The starting design is a 65-residue minibinder against a nucleotidyltransferase family protein from Pseudomonadota.

Target sequence: MSEALEHHLVQAIQRNRWNALILSRAAQLGFEDWWLTAGCIAQSVWNVACDRDIHAGILDYDLFYFDPDTSWDAENEVISEAARIFSDVPVEVQVRNQARVPLWYEKKFGISFGSVHRASDGIDRFPCATVAVGVRLLNEKLEVYSPFGLTSLFEGVLKPNRTLPIPDVYEEKTRRWQREWPHLRREPW

Starting design: MRRYEDLTKEEKEELSVTPFLSPEGDTWLTLGEIAEYNANGREPLTPAQRAEVEALFAERGIRLE

Predicted structure:
């Protein structure tokens, strides 16, 4: 992975006002293990590539965190706190305890998500490797987590991650992204 | 129909693990998450998704508001 690509990623992320705000405040939720990830990260890069408004077409800002307390009351409190912390942010900031994903994933897909021990386990299992990228503010520095590297993200190539067998999700998401960002090229599942 | 806020804790917990597939969005939410975001003044859904979710709640005899 190139240090130049991480530098360009950080610059694109910081140009997005909502990414910057979320990154600066996410620690107020009280978790050390969190990542801002997925669409809001990748789509900022694609907006730069398309010479678009950095915020254009970004629907969701996903904050993954890890809490071994998988009770609904615990996650609901985080949802309420996030609503307060981000009350002045006009985009949807969605918090999700990655430890709770296994509780509903099998009901939806008929397959096991697998054990979750950290928030990045959820990033590792995204059906598209290209968007499996997380960013967080740690010790006053932006940290990048890119288990599949950043090359495909910057080349605009959507690549499958077959860690979990959900090809329909991959096909649906990548076709929707390609309509919004026409420079993107999809690899088949 | 019953309001979501009047549901038992057990009913709310079941909704918290009932997934809603968002065919047009990037986000998967459970019905419980959608209801709690709504209760906190947040709207995580497009109008089309909102209509689908309201129908799913109505099938259960529940209204979000």

The binder's first helix rests on the target's Trp72, Arg100 and Leu103. The following loop crosses target Trp104 and Lys108, the second helix runs along target Trp72, Asn76 and Ile79, and a later loop reaches target Glu92. Every structure and binding outcome here is a computed prediction, with no experimental measurement behind it.

## Variant 1: positions 14 and 16

The binder's glutamate 14 changes to alanine and serine 16 to glycine. Glu14 forms a salt bridge with target Lys107, while Ser16 lies against target Trp72 and hydrogen-bonds to Arg100. The variant is far inferior by the score and has no reliable placement. Lost polar contacts or a glycine-loosened helix could be responsible.

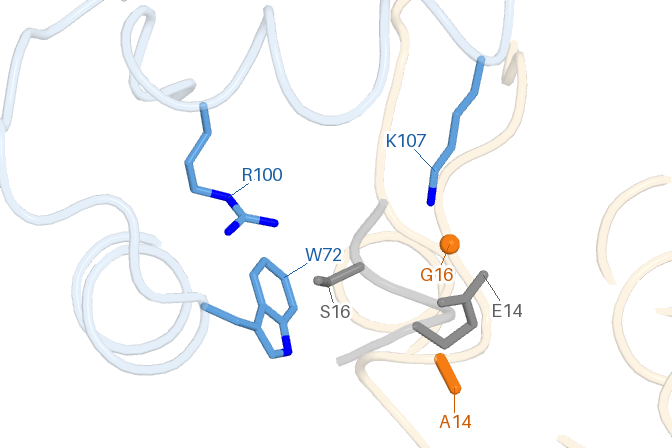
Serine 16 to glycine and glutamate 14 to alanine, overlaid on the earlier pose near Trp72, Arg100 and Lys107, with old side chains gray, new ones orange and target residues blue. Here and below, any dashes link polar atoms that lie close in one sampled model; the text follows the consensus of the predictions, so the two can differ.

## Variant 2: positions 16, 23 and 26

Serine 16 changes to aspartate, proline 23 to arginine and aspartate 26 to asparagine. Ser16 holds target Arg100, Pro23 grazes target Glu172, and Asp26 pairs with target Lys173 and Arg176. Together the changes are predicted to impair binding, and the pose becomes uncertain. Neutralizing Asp26 may cost its salt bridges, though that change is not isolated.

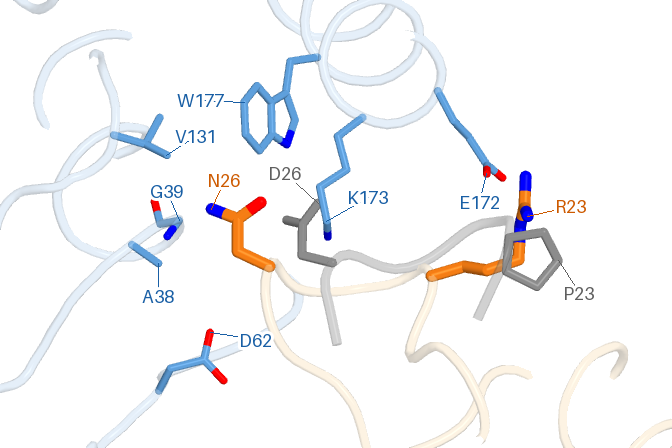
Aspartate 26 to asparagine and proline 23 to arginine, overlaid on the earlier pose near target Glu172, Lys173 and Trp177.

## Variant 3: positions 9, 17 and 37

Lysine 9 changes to methionine, valine 17 to isoleucine and tyrosine 37 to glutamate. On the target, Lys9 pairs with Asp73, Val17 touches Leu103, and Tyr37 covers Ile79 while hydrogen-bonding to the Val95 backbone. The modelled interface deteriorates, leaving no dependable pose. Glutamate plausibly suits the nonpolar Ile79 poorly, but the lost salt bridge could also matter.

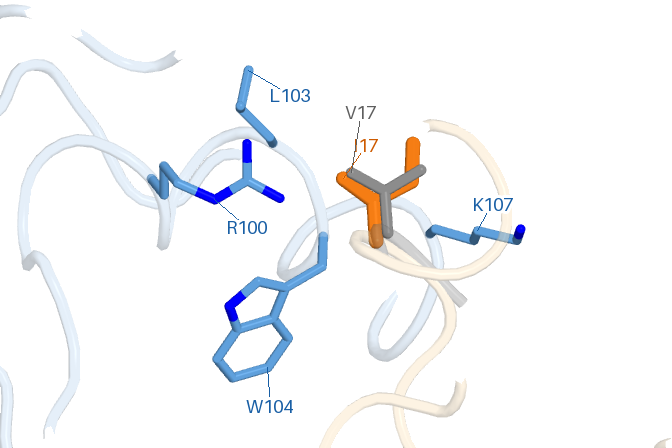
Valine 17 to isoleucine, with target Arg100, Leu103, Trp104 and Lys107.

## Variant 4: position 28

Tryptophan 28 changes to glutamate. The old ring nestles against target Trp104, Tyr105 and Phe109, and its backbone hydrogen-bonds to target Arg96. This variant is superior by the score and replaces the start as the best design so far. Glu28 keeps the backbone bond and the Trp104 contact. Its charge may suit nearby Arg96, offsetting the lost aromatic packing.

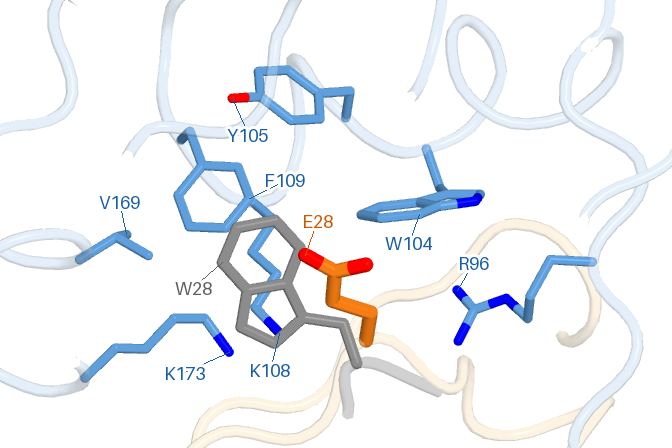
Tryptophan 28 to glutamate, with target Arg96, Trp104, Tyr105 and Phe109.

## Variant 5: positions 17, 42 and 43

Valine 17 changes to alanine, arginine 42 to leucine and glutamate 43 to lysine. Val17 contacts target Leu103, Arg42 engages the target's Val91 backbone and Glu92, and Glu43 brushes Glu92. The changes are predicted to impair binding severely, and no trustworthy pose emerges. Leucine cannot make arginine's polar bonds and alanine offers less packing, so both ends of the interface may suffer.

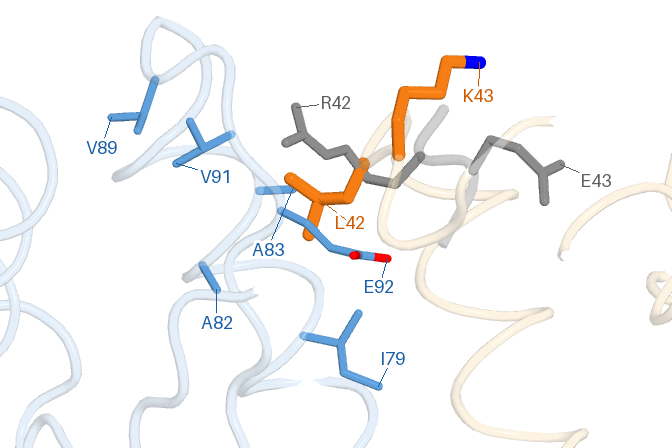
Arginine 42 to leucine and glutamate 43 to lysine, with target Val89, Val91 and Glu92.

## Variant 6: position 36

Glutamate 36, which lies against target Trp72 and hydrogen-bonds to Asn76, changes to glutamine. The modelled interface improves, and the change is kept. Gln36 still touches both residues, adds target Ile79 and hydrogen-bonds to Ser80. In this setting, a neutral amide may fit the uncharged patch more comfortably.

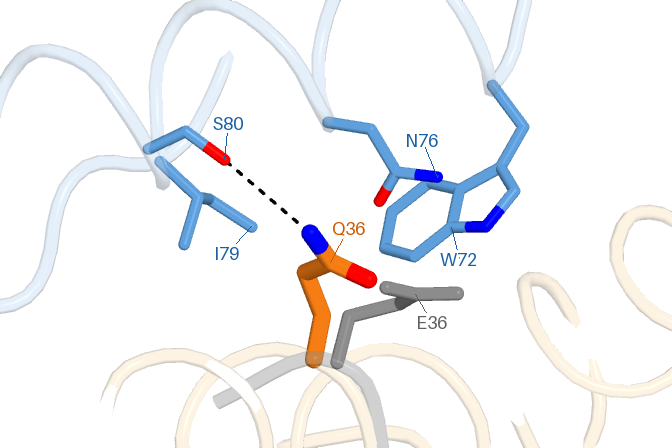
Glutamate 36 to glutamine, with target Trp72, Asn76, Ile79 and Ser80.

## Variant 7: positions 28 and 43

Glutamate 28 changes to aspartate and glutamate 43 to serine. Glu28 touches target Trp104 and forms a salt bridge with Arg96, while the Glu43 backbone bonds to target Glu92. The score is essentially unchanged, so the best design so far stands. Asp28 retains its backbone bond and packing but loses the salt bridge, and Ser43 only skims Glu92. Binder Asp26 and Arg42 also lose salt bridges, suggesting that these pairings are not essential.

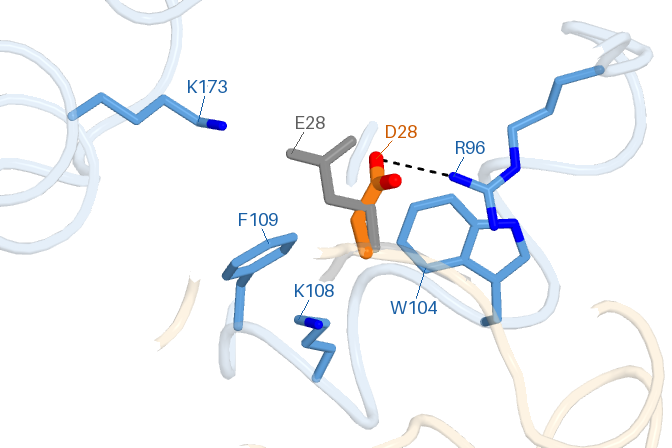
Glutamate 28 to aspartate, with target Arg96, Trp104 and Lys108.

## Variant 8: position 29

Leucine 29, which rests on target Gln94, changes to valine. The result is inferior by the score. Val29 hardly reaches target Gln94 or Arg96, and binder Asp26 and Thr27 trade target Lys108 for other partners. The shorter, branched side chain probably shifts the loop.

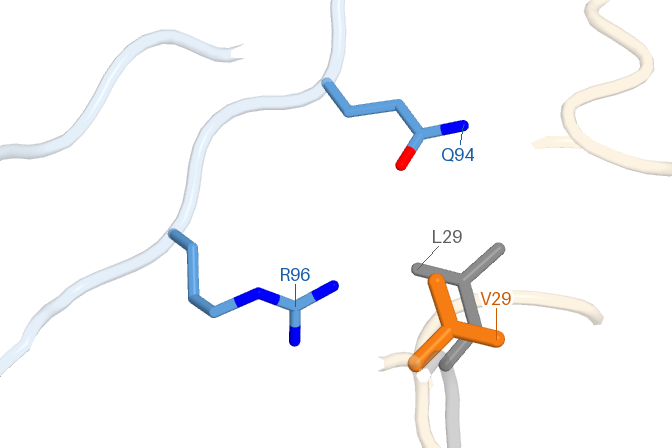
Leucine 29 to valine, with target Gln94 and Arg96.

## Variant 9: position 36

Glutamine 36 changes to phenylalanine. The glutamine contacts target Trp72, Asn76 and Ile79 and hydrogen-bonds to Ser80. The modelled interface deteriorates sharply. Phe36 touches the same three residues without the hydrogen bond, while binder Asn40 loses target Ala83 and Arg42 loses the Val89 backbone. A bulky, nonpolar ring may push this helix out of position.

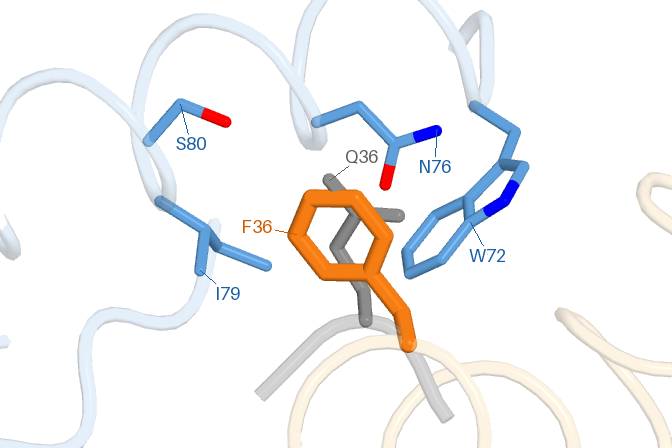
Glutamine 36 to phenylalanine, with target Trp72, Asn76, Ile79 and Ser80.

## Variant 10: positions 9 and 32

Lysine 9 changes to valine and glycine 32 to tryptophan. Lys9 pairs with target Asp73, and Gly32 sits at the edge of target Trp72. The pair is predicted to impair binding greatly. Val9 loses the salt bridge. Trp32 reaches target Trp72 and Asn76, but binder Ser16, Glu33 and Gln36 all lose contact with Trp72, suggesting that the new ring crowds them out.

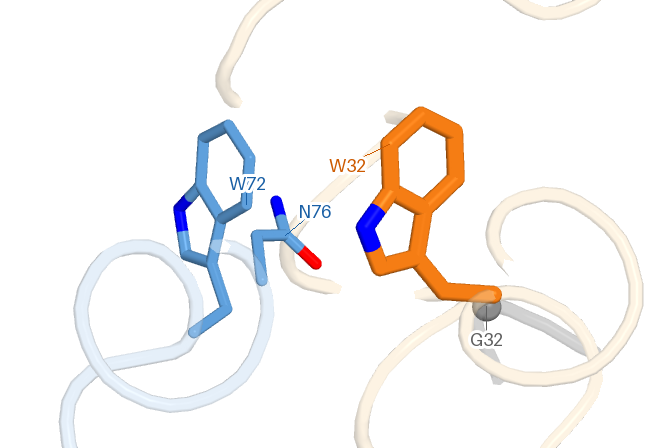
Glycine 32 to tryptophan, with target Trp72 and Asn76.

## Variant 11: positions 13, 16 and 40

Glutamate 13 changes to aspartate, serine 16 to lysine and asparagine 40 to alanine. On the target, Glu13 grazes Trp72, Ser16 sits between Trp72 and Arg100, and Asn40 touches Ser80 and Ala83. This variant is far inferior by the score and cannot be placed with confidence. A long, positive lysine beside Arg100 is one likely cause, and losing Asn40's hydrogen bond to Ser80 is another.

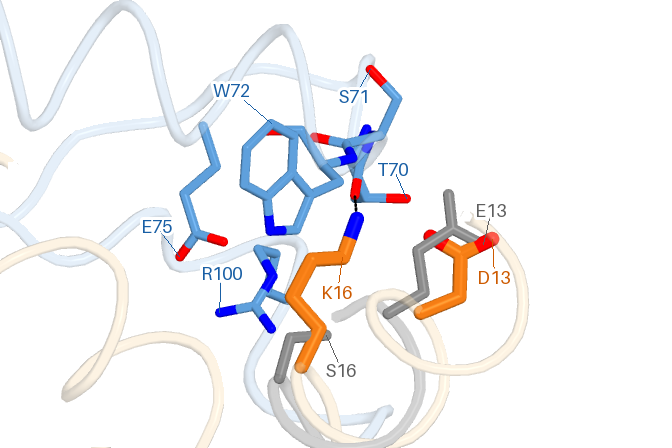
Serine 16 to lysine and glutamate 13 to aspartate, with target Trp72, Glu75 and Arg100.

## Variant 12: position 32

Glycine 32, in light contact with target Trp72, changes to methionine. The modelled interface deteriorates. Met32 lies against Trp72, but binder Leu29 loses target Gln94. As with tryptophan here, added bulk seems to disturb neighboring contacts.

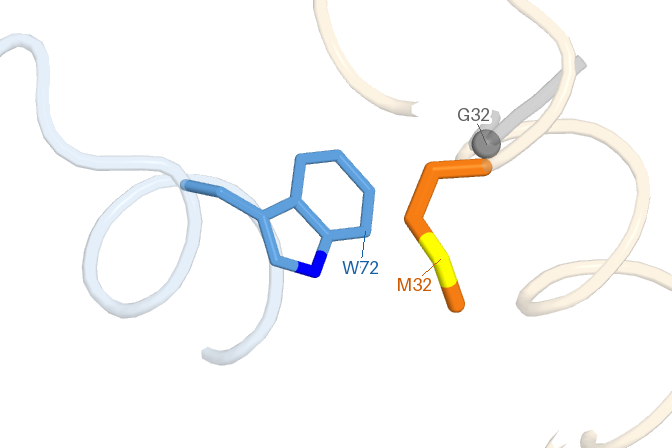
Glycine 32 to methionine, with target Trp72.

## Variant 13: positions 17 and 33

Valine 17 changes to isoleucine and glutamate 33 to glutamine. Val17 touches target Leu103, while Glu33 lies on target Trp72 and pairs with Arg96, close to the negative Glu75. The changes are predicted to improve binding, and both are carried forward. Ile17 still meets Leu103. Gln33 keeps Trp72 and hydrogen-bonds to Glu75, plausibly turning a repulsion into an attraction.

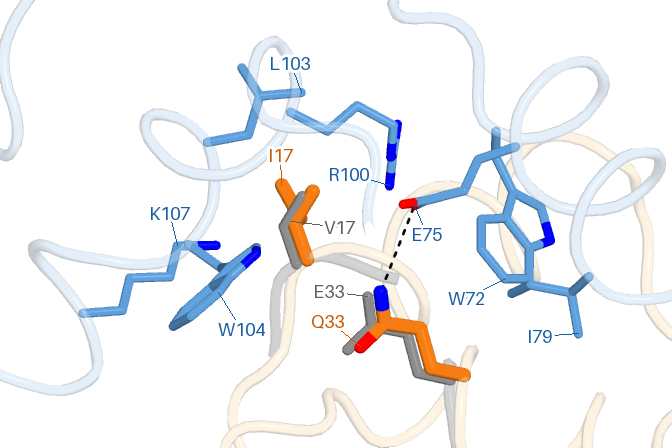
Glutamate 33 to glutamine and valine 17 to isoleucine, with target Trp72, Glu75 and Leu103.

## Variant 14: positions 9 and 17

Lysine 9, paired with target Asp73, changes to histidine, and isoleucine 17, against target Leu103, changes back to valine. The score holds about level, and neither change is adopted. His9 hydrogen-bonds to Asp73, while Val17 keeps Leu103 and adds a backbone bond to target Lys107. Valine and isoleucine look interchangeable, hinting that Gln33 drives the preceding gain.

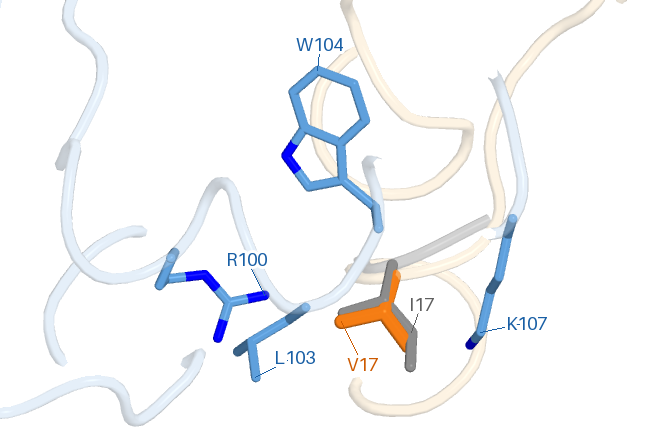
Isoleucine 17 to valine, with target Leu103, Trp104 and Lys107.

## Variant 15: positions 16 and 20

Serine 16 changes to tyrosine and phenylalanine 20 to tryptophan. Ser16 contacts target Trp72 and Arg100, and the Phe20 backbone bonds to target Lys108. The modelled interface deteriorates greatly, with no credible pose. Tyrosine may be too large for serine's niche, although position 16 is never changed alone.

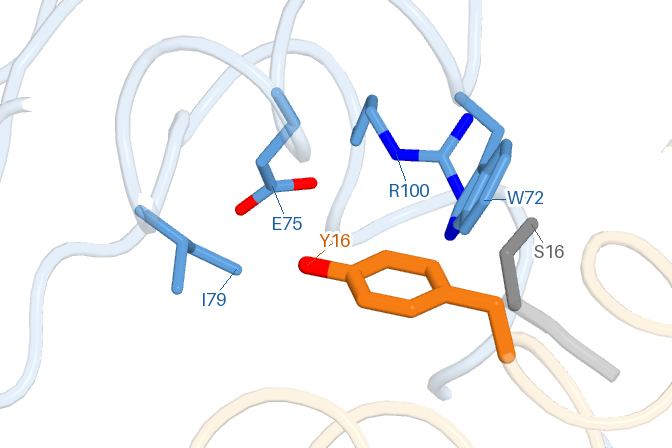
Serine 16 to tyrosine, with target Trp72, Glu75 and Arg100.

## Variant 16: positions 23 and 56

Proline 23, in the loop, changes to lysine, and leucine 56, in the third helix, to valine. Neither has a lasting contact with the target. The variant is superior by the score and becomes the best design so far. The new residues also stay clear of the target, so contacts do not explain the gain.

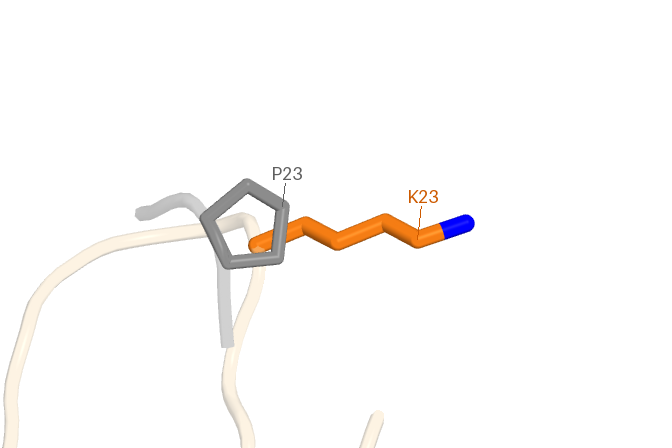
Proline 23 to lysine, with no target residue near enough to draw.

## Variant 17: positions 17 and 40

Isoleucine 17 changes to glutamine and asparagine 40 to phenylalanine. Ile17 rests on target Leu103, and Asn40 touches target Ala83 and hydrogen-bonds to Ser80. The pair is predicted to impair binding heavily, and the placement is unresolved. A polar group against leucine and a large ring against two small residues are both plausible mismatches.

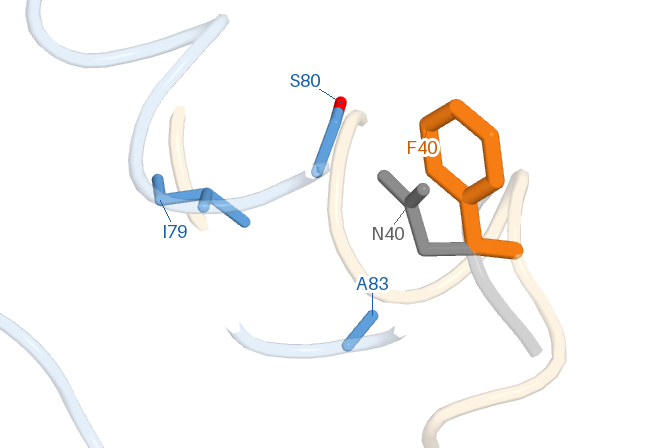
Asparagine 40 to phenylalanine, overlaid on the earlier pose near target Ile79, Ser80 and Ala83.

## Variant 18: positions 13, 28 and 36

Glutamate 13 changes to aspartate, glutamate 28 to tryptophan and glutamine 36 to glutamate. On the target, Glu13 brushes Trp72, Glu28 contacts Arg96 and Trp104, and Gln36 hydrogen-bonds to Asn76 and Ser80. The modelled interface improves, and all three changes are kept. Trp28 now lies against target Trp104, Tyr105, Phe109 and Ile166. Glu36 keeps its bond to Asn76 but not Ser80, and Asp13 sits near the like-charged target Asp73. Broader packing may outweigh these costs, but no change is isolated. Two of them undo earlier gains, so the preferred residue seems to depend on the rest of the design.

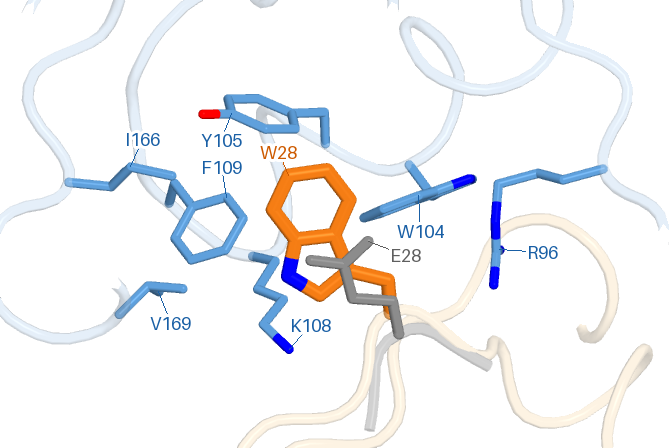
Glutamate 28 to tryptophan, with target Trp104, Tyr105, Phe109 and Ile166.

## The final design and what the target favors

Variant 18 is the best overall, far superior to the start by the score and with a confidently predicted interface. It differs from the start at Asp13, Ile17, Lys23, Gln33 and Val56.

Final design: MRRYEDLTKEEKDELSITPFLSKEGDTWLTLGQIAEYNANGREPLTPAQRAEVEAVFAERGIRLE

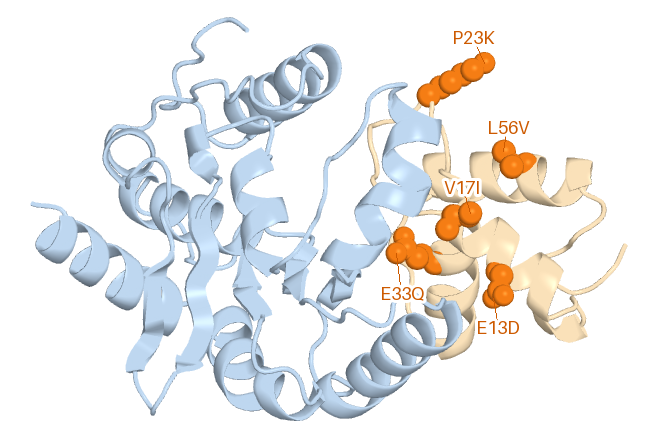
The final complex, with the target pale blue, the binder pale orange and side chains that differ from the start as orange spheres.

The predictions favor a close fit around target Trp72, with serine at binder position 16 bonding to Arg100, glycine at 32, and glutamine at 33 beside Glu75. Position 17 suits valine or isoleucine against target Leu103, and position 9 a hydrogen-bond donor for target Asp73. In the loop, position 28 keeps a backbone bond to target Arg96, with tryptophan or an acidic side chain against Trp104 depending on context, while leucine is favored over valine at 29.

Further along, the predictions favor glutamine or glutamate at 36 and retain Tyr37, Asn40 and Arg42, although those three are only replaced alongside other changes. They disfavor bulk at 32 and 36 and, less certainly, any replacement of Ser16, a large ring at 40, or alanine or glutamine at 17.